The target was the Toprim domain of recombination protein RecR from Levilactobacillus brevis.

Target sequence: THVLVVEQPKDIMVMEKMKEYHGLYHVLHGVMSPIEGKGPEDLNIASLINRLQQNPNIKEVIIATNATPEGEATAMYLSRLIKPAGIKVTRLAHGLS

Starting antibody Fv: VH: EVQLLESGGGLVQPGGSLRLSCAASGFSFDILGMSWVRQAPGKGLEWVSAIILRGGNTYYADSVKGRFTISRDNSKNTLYLQMNSLRAEDTAVYYCAKRYLTRTYWGQGTLVTVSS VL: DIQMTQSPSSLSASVGDRVTITCRASQSISYGFNWYQQKPGKAPKLLIYAASRLHSGVPSRFSGSGSGTDFTLTISSLQPEDFATYYCQQDDEYLPLTFGQGTKVEIK

Predicted structure:
């Protein structure tokens, strides 16, 4: 089972219209931004960790944050956080636009 | 509230063995993992070992590889450190620690003394 | 591994002094940078997390600043209970966690 991580709820609709993904979604409600003072505690990352803990059938996390400096930094943080737990972490090649 | 309580420390002769326990409460174990960190008398803090829940992946400092084994029992919310072939330089207060995003929670520590 | 170098190793100060402790990391740190206070016989106590965020219950005279590789802990007006050893710590790279060697703040 897969979880696709997006920045905003509206990104789910974009992904659903493409009809290429049929798994679960997790919405961060933002990205990490030093300028805006947003760190991991300000995003829905703790809930993602809890979800992964409670659902061992989730074998892969696909990170679909936008291809912006903030989106890439968030993807890198999530990959470093989750990969050591033996969960496959994949970055969507183009992100969502 | 996250609480961590270490136990199992004591006096042991070189070459001996001890098993440390860390009882955890206020959270379920998660994929972020847990660590043992030690502090020799009058010295700084030294990371010893970590275990990441999902894959059972274990990691060790070079100074303890092959001698120490980290493990956990999720049903008891307890972290363990099996210490074998103990040496005088292993004398320290041993803390268990829990990573949570950008910060780490610590127990009160348990003293291990390795001496003839 | 990310190496953490604190400066100074020790300092003597009087109540009311402004104290500054620095920590340099061998690699850039984004969010996993913390400051701890430790008194003899006690576990380390979190003061500052995410470089600049004050932990609950910590007096406002403590502040953290810095980014990248250079970080600073400041005590604006030293109090008697602040005589302790202070450690920087990173967990941006969790395996291994690494610590500065400590800075002992002593009464003058």
């Amino acid at each position: 089972t897969h979880v696709l991580v997006v920045e905003q709820p509206k990104d789910i609709m974009v992904m659903e219209k493409m009809k290429e993904y049929h798994g679960l979604y997790h919405v961060l409600h933002g990205v990490m931004s030093p300028i805006e003072g947003k760190g991991p505690e300000d995003l829905n990352i703790a809930s993602l960790i809890n979800r992964l803990q409670q659902n061992p059938n989730i074998k892969e996390v696909i990170i679909a944050t936008n291809a912006t400096p903030e989106g890439e930094a968030t993807a890198m943080y999530l990959s470093r956080l989750i990969k050591p737990a033996g969960i496959k972490v994949t970055r969507l090649a183009h992100g969502l636009s | 509230e996250v609480q961590l309580l270490e136990s199992g420390g004591g006096l042991v002769q070189p070459g001996g063995s001890l098993r440390l326990s860390c009882a955890a409460s206020g959270f379920s174990f998660d994929i972020l993992g847990m660590s043992w960190v030690r502090q020799a008398p009058g010295k700084g803090l030294e990371w010893v070992s970590a275990i990441i829940l999902r894959g059972g992946n274990t990691y060790y400092a070079d100074s303890v590889k092959g001698r120490f084994t980290i493990s956990r029992d999720n049903s008891k919310n307890t972290l363990y450190l099996q210490m074998n072939s103990l040496r005088a330089e292993d004398t320290a207060v041993y803390y268990c620690a829990k990573r949570y995003l950008t910060r780490t929670y610590w127990g009160q520590g348990t003293l291990v003394t390795v001496s003839s | 591994d990310i190496q953490m170098t604190q400066s100074p190793s020790s300092l003597s100060a009087s109540v009311g002094d402004r104290v500054t402790i620095t920590c340099r990391a061998s690699q850039s740190i984004s969010y996993g940078f913390n400051w701890y206070q430790q008194k003899p016989g006690k576990a380390p106590k979190l003061l500052i997390y995410a470089a600049s965020r004050l932990h609950s219950g910590v007096p406002s005279r403590f502040s953290g600043s810095g980014s990248g590789t250079d970080f600073t802990l400041t005590i604006s007006s030293l109090q008697p209970e602040d005589f302790a050893t202070y450690y920087c710590q990173q967990d941006d790279e969790y395996l291994p966690l690494t610590f500065g060697q400590g800075t002992k703040v002593e009464i003058k």

Every structure and binding effect described here came from prediction rather than laboratory measurement.

## Round 1

We begin with three replacements: H:isoleucine 31 to tyrosine, H:asparagine 57 to phenylalanine and L:glutamate 93 to glutamine (H: and L: mark the binder's heavy and light chains, each numbered sequentially; target residues have no prefix). According to the prediction, they made the binder far worse at holding the target.

H:Ile31, in CDR-H1, had nestled against Ile49, Leu52, Gln53 and Ala85. H:Asn57 had hydrogen-bonded to the Pro84 backbone, while L:Glu93 had no stable partner. The variant could not be placed reliably, and no single replacement could be blamed.

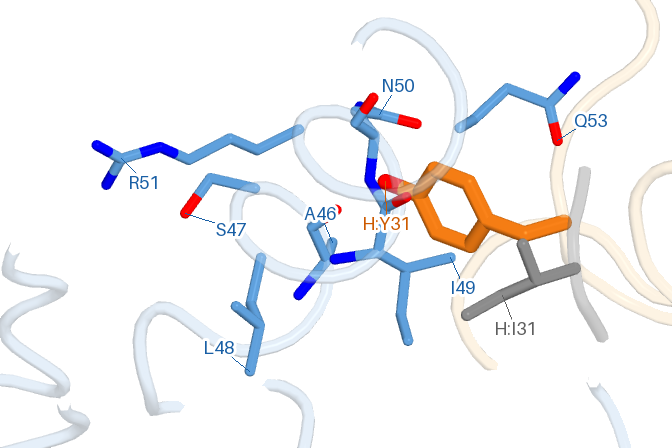
H:isoleucine 31 to tyrosine is overlaid on the earlier pose near Ile49 and Gln53, with the old side chain gray, the new orange and target residues blue. Only one of the repeated predictions is pictured each time, with dashes for its possible hydrogen bonds; some don't hold up in repeat predictions, and the text doesn't count them.

## Round 2

Grafting H:asparagine 57 to threonine onto the starting design loosened its predicted grip. The binding position became uncertain. Threonine is polar too, but shorter and branched, so it may have missed the Pro84 backbone that asparagine reached from CDR-H2.

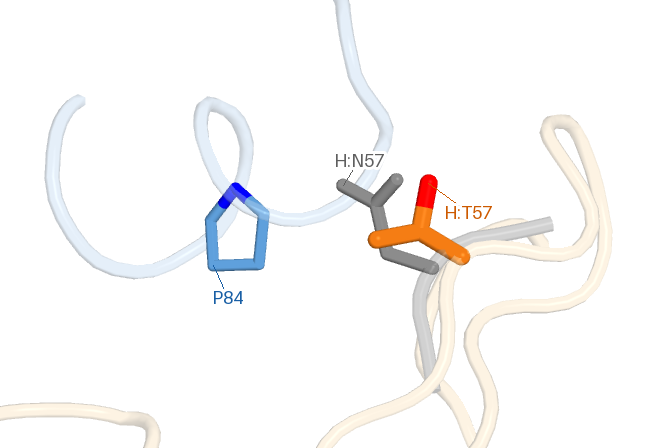
H:asparagine 57 to threonine is shown beside Pro84.

## Round 3

Per the model, combining H:isoleucine 31 to glutamate, H:leucine 101 to lysine and L:arginine 53 to tryptophan probably impaired recognition severely. No dependable pose emerged.

H:Leu101, in CDR-H3, had rested against Glu41. L:Arg53, in CDR-L2, had formed salt bridges with Glu41 and Asp42 and a hydrogen bond to the Gly37 backbone. Removing that positive charge could have hurt, as could putting charges at two hydrophobic positions.

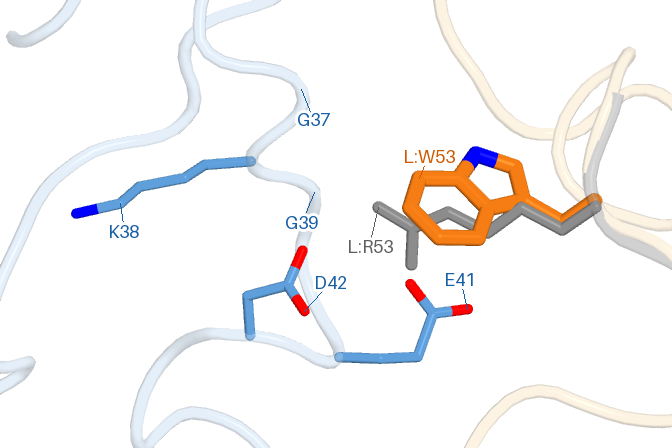
L:arginine 53 to tryptophan is overlaid on the earlier pose near Gly37, Glu41 and Asp42.

## Round 4

The predicted affinity with H:isoleucine 31 to histidine trailed that of the starting design by a wide margin. Here position 31 changed alone, and that sufficed to unsettle the pose. Together with the tyrosine and glutamate variants, this suggested that the patch around Ile49, Leu52 and Ala85 suited a compact hydrocarbon better than a ring or a charge.

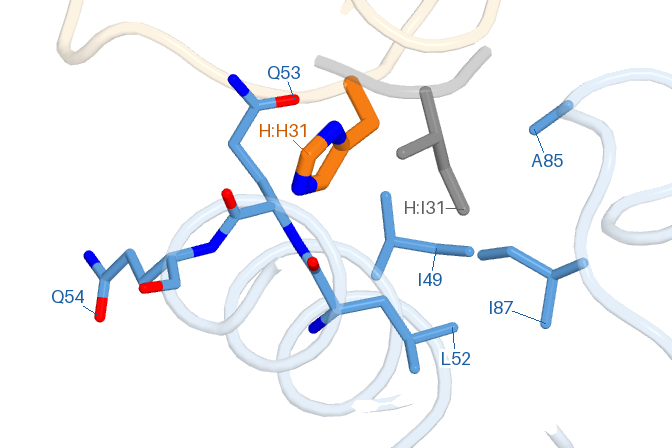
H:isoleucine 31 to histidine is overlaid on the earlier pose near Ile49, Leu52, Gln53 and Ala85.

## Round 5

With H:arginine 54 to asparagine, the binder was expected to bind less tightly. The arginine had stretched from CDR-H2 to lie against the loop residues Pro56 and Ile87. Asparagine may have been too short to do so, though the model offered no trustworthy placement to check.

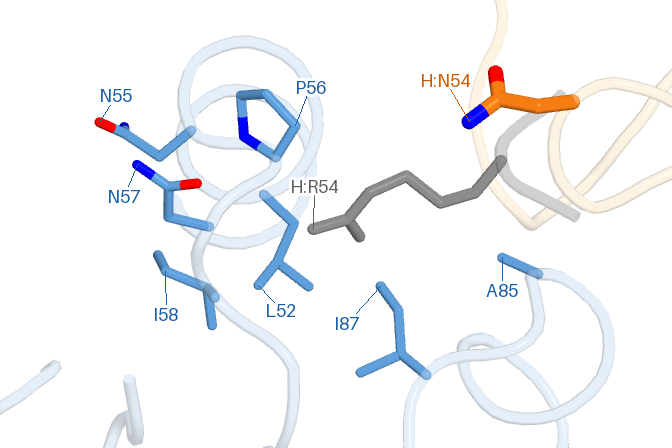
H:arginine 54 to asparagine is overlaid on the earlier pose near Pro56 and Ile87.

## Round 6

Next, H:arginine 54 to tyrosine was compared with the starting design, and its predicted binding was judged far worse. Again the pose was unresolved. Tyrosine restored bulk, but a rigid ring presumably could not follow arginine's path along Pro56 and Ile87.

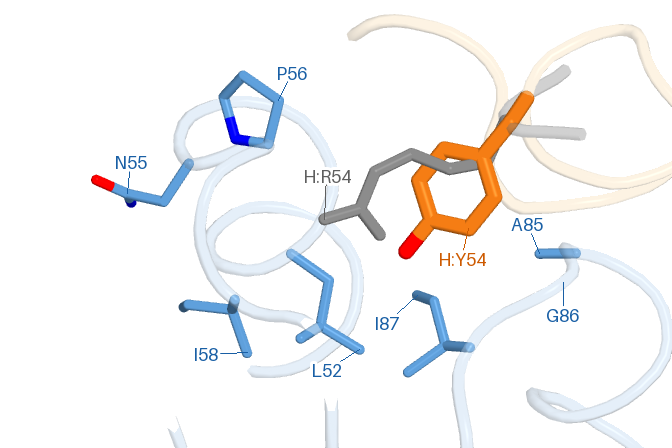
H:arginine 54 to tyrosine is overlaid on the earlier pose near Pro56 and Ile87.

## Round 7

According to the prediction, H:phenylalanine 29 to asparagine, H:glycine 55 to asparagine and L:leucine 95 to glycine together made the binder worse at holding the target.

H:Phe29 had bonded to Gln53 through its backbone, L:Leu95 had grazed Pro84, and H:Gly55 had made no lasting contact. These contacts did not explain the outcome. Altered loop shapes were one possibility, but the variant's pose was too uncertain to tell.

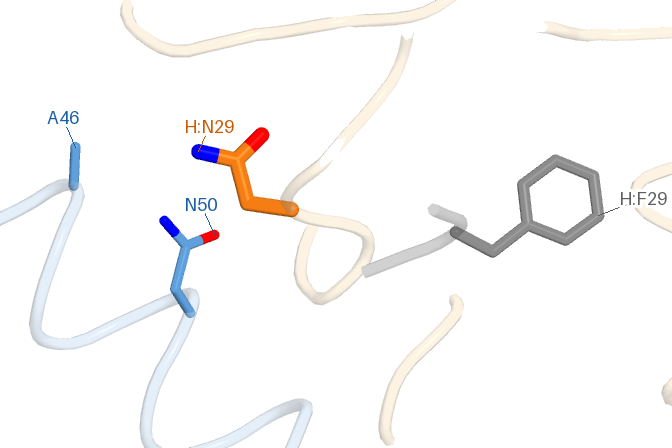
H:phenylalanine 29 to asparagine is overlaid on the earlier pose near Ala46 and Asn50.

## Round 8

Grafting on L:glutamate 93 to aspartate left the predicted grip about unchanged. Neither acid, sitting in CDR-L3, engaged the target steadily. Elsewhere, L:Tyr31 met Lys38, L:Tyr94 bonded to the Leu81 backbone and L:Leu95 settled against Pro84, all without a net benefit. The starting design remained the best design so far.

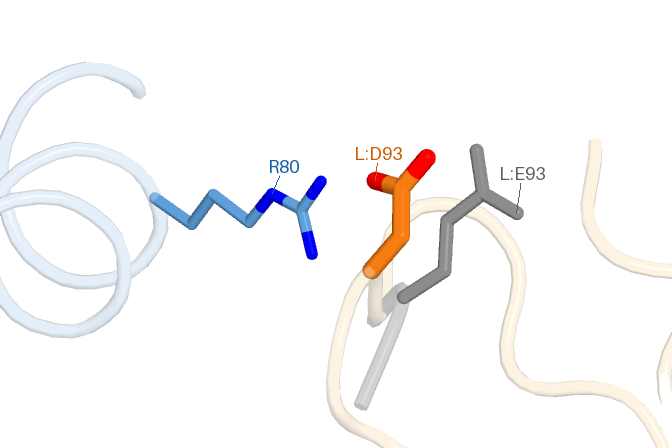
L:glutamate 93 to aspartate is shown near Arg80.

## Round 9

Per the model, H:leucine 53 to histidine, H:tyrosine 100 to lysine and H:threonine 102 to tyrosine probably did serious harm to recognition. The complex lost its well-defined arrangement.

H:Leu53 had lacked a steady partner and H:Tyr100 had only brushed Ala46. H:Thr102, however, had lain against Pro40 and Glu41 and hydrogen-bonded to the latter. A large ring there was a plausible culprit, but was never tested alone.

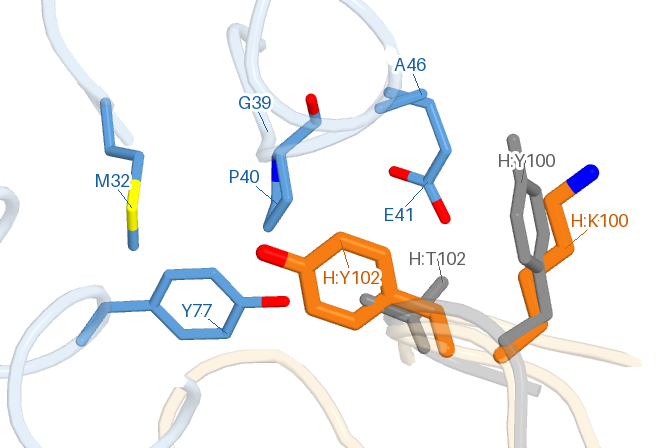
H:threonine 102 to tyrosine and H:tyrosine 100 to lysine are overlaid on the earlier pose near Pro40, Glu41 and Ala46.

## Round 10

The predicted affinity with H:arginine 54 to tyrosine, H:tyrosine 100 to serine and H:leucine 101 to phenylalanine fell far below that of the starting design. No convincing pose was found. Tyrosine at 54 had already been very costly alone, so we learned little about the CDR-H3 replacements near Ala46 and Glu41, except that they did not rescue it.

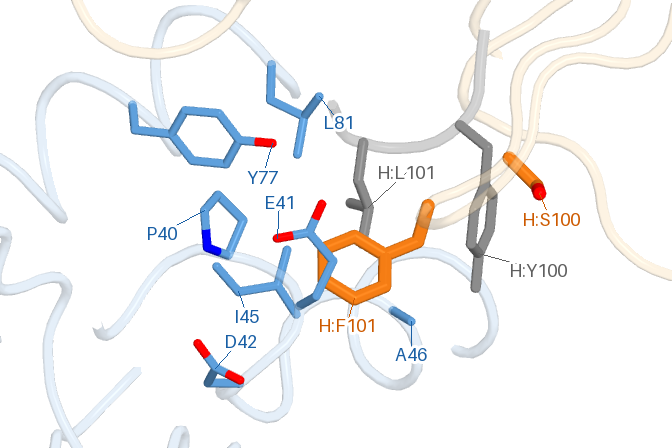
H:leucine 101 to phenylalanine and H:tyrosine 100 to serine are overlaid on the earlier pose near Glu41, Ala46 and Tyr77.

## Round 11

With H:leucine 53 to glycine, the binder was expected to bind far more tightly. This became the best design so far.

Notice how little the position itself touched: leucine had held no steady contact, and glycine merely skimmed Ala85. The gains lay elsewhere, as H:Arg99 met Leu81, H:Leu101 bonded to Tyr77 through its own backbone, and L:Leu95 leaned on Pro84. Removing the side chain may have given CDR-H2 room or flexibility, letting the whole antibody seat better.

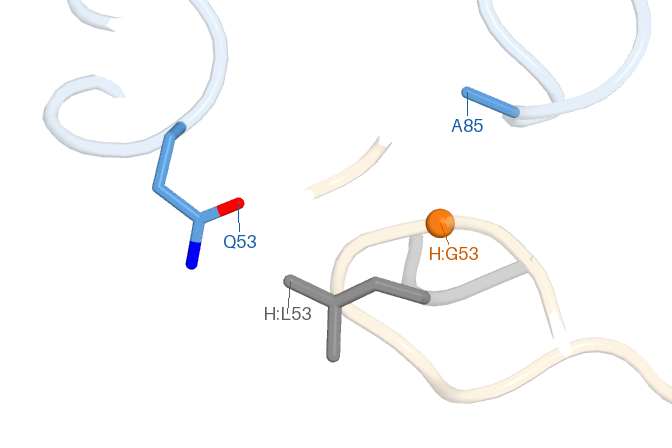
H:leucine 53 to glycine is shown near Gln53 and Ala85.

## Round 12

H:phenylalanine 29 to asparagine, H:leucine 32 to isoleucine and H:arginine 54 to tryptophan were tried together on the glycine design. Predicted binding was judged far worse, and the pose was left in doubt.

H:Phe29 had only lightly touched Gln53, whereas H:Leu32 had bridged Ile49 and Leu81. H:Arg54 had been lying on Pro56 and bonding to the backbones of Leu52 and Ile58. Another ring at 54 echoed the tyrosine result, although the other replacements may have contributed.

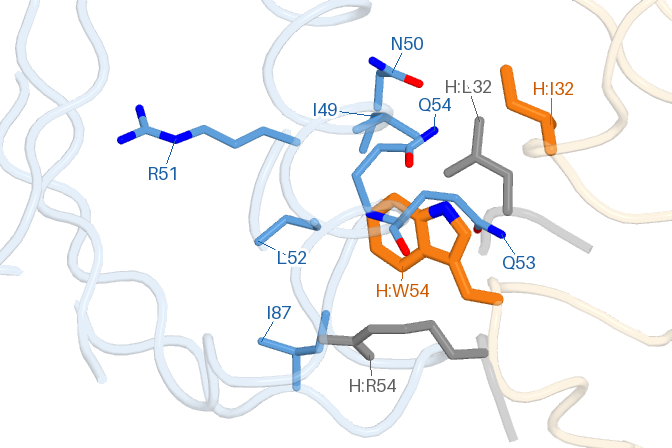
H:arginine 54 to tryptophan and H:leucine 32 to isoleucine are overlaid on the earlier pose near Ile49, Leu52 and Gln53.

## Round 13

According to the prediction, L:serine 30 to leucine, L:arginine 53 to lysine and L:tyrosine 94 to serine made the binder better at holding the target. All three were carried forward.

In CDR-L1, serine had touched only Tyr77, while leucine spread across Met76, Tyr77 and Arg80 on one helix. L:Lys53 kept the Glu41 salt bridge but gave up Asp42 and Gly37. L:Ser94 grazed Pro84, where tyrosine had lacked a partner.

Elsewhere, H:Leu101 gained packing against Pro40 and Tyr77, H:Arg54 bonded to the Pro56 backbone, and H:Arg99 left Leu81. Leucine's broader hydrophobic contact was an appealing explanation, but the credit belonged to the set.

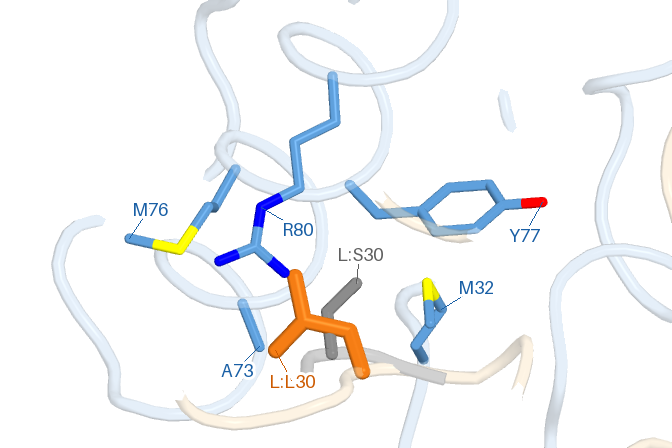
L:serine 30 to leucine is shown near Met76, Tyr77 and Arg80.

## Round 14

Grafting L:leucine 30 to phenylalanine onto the best design so far left its predicted grip much the same. The ring kept Met76 and Arg80 and traded Tyr77 for Ala73. Meanwhile, H:Arg54 lost its bonds to Pro56 and Ile58, and H:Leu101 lost Leu81. This surface apparently accepted either hydrophobic side chain, and leucine stayed.

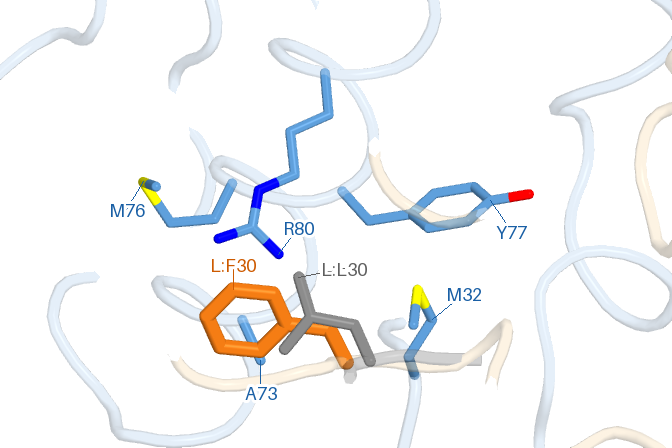
L:leucine 30 to phenylalanine is shown near Ala73, Met76, Tyr77 and Arg80.

## Round 15

Per the model, H:arginine 54 to methionine probably left recognition intact. Methionine kept the packing against Gln53 but lost Pro56 and the hydrogen bonds to the Leu52, Pro56 and Ile58 backbones.

So those bonds and the charge seemed dispensable, at least in this design. Unlike asparagine and the aromatics tried earlier, methionine shares arginine's long, flexible shape, which may have mattered more. Arginine was retained.

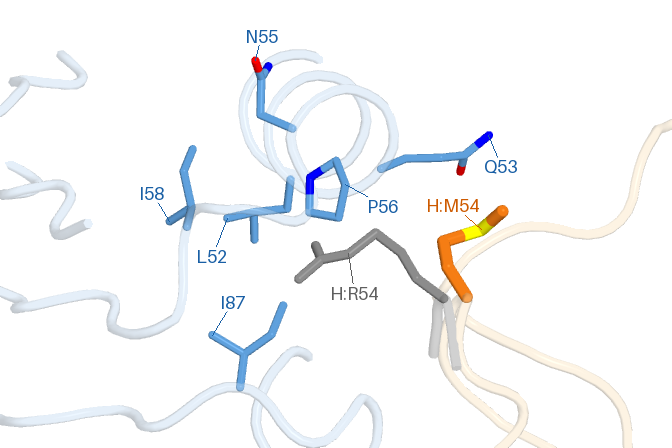
H:arginine 54 to methionine is shown near Leu52, Gln53, Pro56 and Ile58.

## Round 16

The predicted affinity with H:phenylalanine 29 to leucine, L:glutamate 93 to leucine and L:leucine 95 to phenylalanine trailed that of the best design so far.

There were gains: H:Leu29 made a backbone bond to Gln53, and L:Leu93 covered Tyr77, Arg80 and Leu81, where glutamate had just brushed Arg80. But L:Phe95 lost Pro84, H:Tyr59 lost its bond to the Pro84 backbone, and H:Ile52 left Ala85, while H:Arg54 shifted partners. Loosening around Pro84 may have outweighed the new packing.

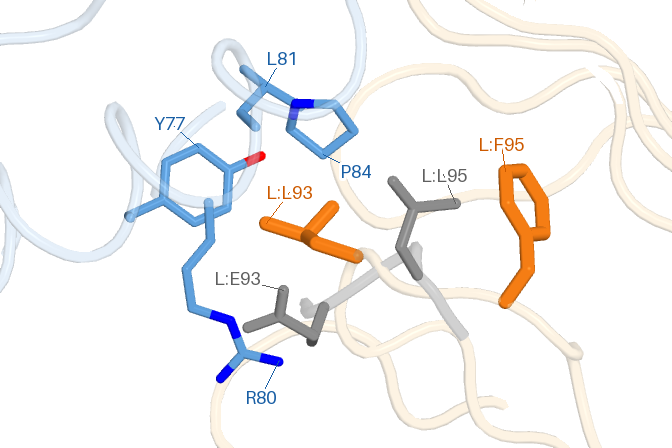
L:glutamate 93 to leucine and L:leucine 95 to phenylalanine are shown near Tyr77, Arg80, Leu81 and Pro84.

## Round 17

With H:tyrosine 59 to arginine, the binder was expected to bind less tightly. Tyrosine had hydrogen-bonded from CDR-H2 to the Pro84 backbone, whereas arginine found no stable partner. Arginine can donate hydrogen bonds too, but the rigid ring probably held tyrosine's hydroxyl where it was needed.

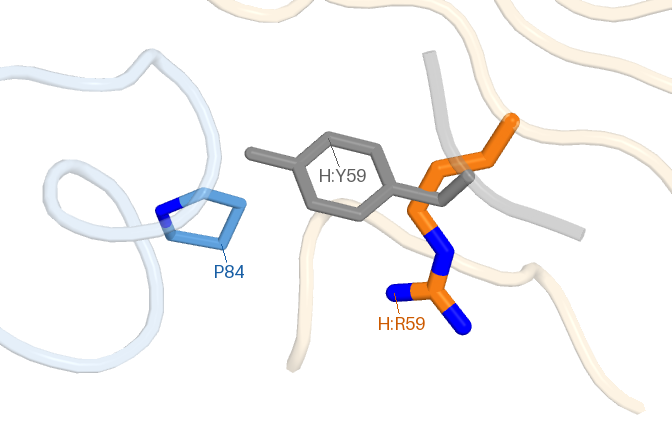
H:tyrosine 59 to arginine is shown beside Pro84.

## Round 18

H:glycine 53 to phenylalanine was compared with the best design so far, and its predicted binding was judged worse. The ring left glycine's faint touch on Ala85 and packed against Gln53, which H:Arg54 no longer did. L:Ser94 gained a bond to the Leu81 backbone. As with leucine, bulk here seemed to hinder CDR-H2's fit.

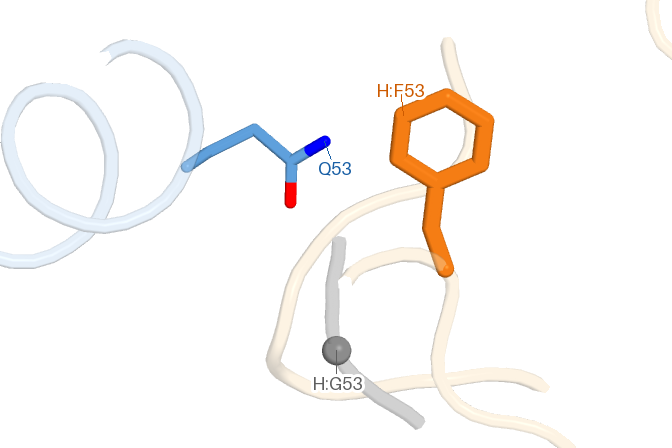
H:glycine 53 to phenylalanine is shown near Gln53, with the old binder overlaid on the new pose.

## What the target wanted

The best design overall came from round 13, carrying H:Gly53, L:Leu30, L:Lys53 and L:Ser94. It was predicted to bind far better than the start, with moderate confidence in its interface.

Final design: VH: EVQLLESGGGLVQPGGSLRLSCAASGFSFDILGMSWVRQAPGKGLEWVSAIIGRGGNTYYADSVKGRFTISRDNSKNTLYLQMNSLRAEDTAVYYCAKRYLTRTYWGQGTLVTVSS VL: DIQMTQSPSSLSASVGDRVTITCRASQSILYGFNWYQQKPGKAPKLLIYAASKLHSGVPSRFSGSGSGTDFTLTISSLQPEDFATYYCQQDDESLPLTFGQGTKVEIK

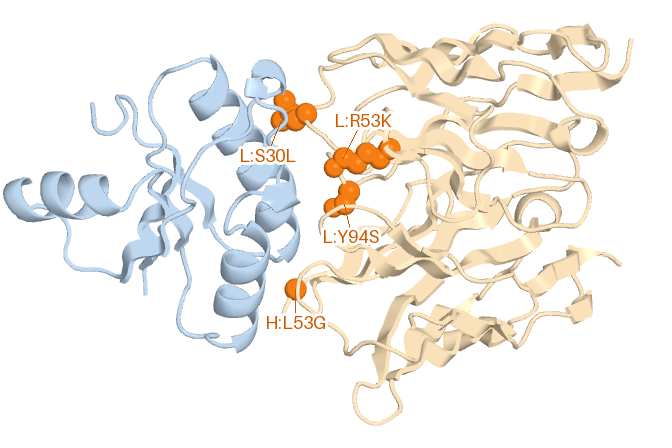
The whole final complex is shown with the target pale blue, the binder pale orange and the side chains that differ from the start as orange spheres.

The predictions favored hydrophobic side chains against the target's helices: H:Ile31 and H:Leu32 around Ile49, H:Leu101 reaching Pro40, Ile45, Tyr77 and Leu81, and leucine or phenylalanine at L:30 beside Met76. Around Pro84, they favored packing from H:Ile52 and L:Leu95, with H:Tyr59 bonding to the target's backbone.

Polar partners completed the modelled interface. L:Lys53 and L:Tyr31 engaged Glu41, with H:Thr102 alongside, while L:Asp92, L:Gln27 and the L:Ser28 backbone held Arg80. Several of these positions were never varied alone, so their roles rested on contacts only.

The clearest predicted preferences were for isoleucine at H:31, glycine at H:53 and a long, flexible side chain at H:54. The things to avoid were histidine at H:31, bulk at H:53, a short or aromatic residue at H:54, threonine at H:57, and replacements that gave up the hold on Pro84.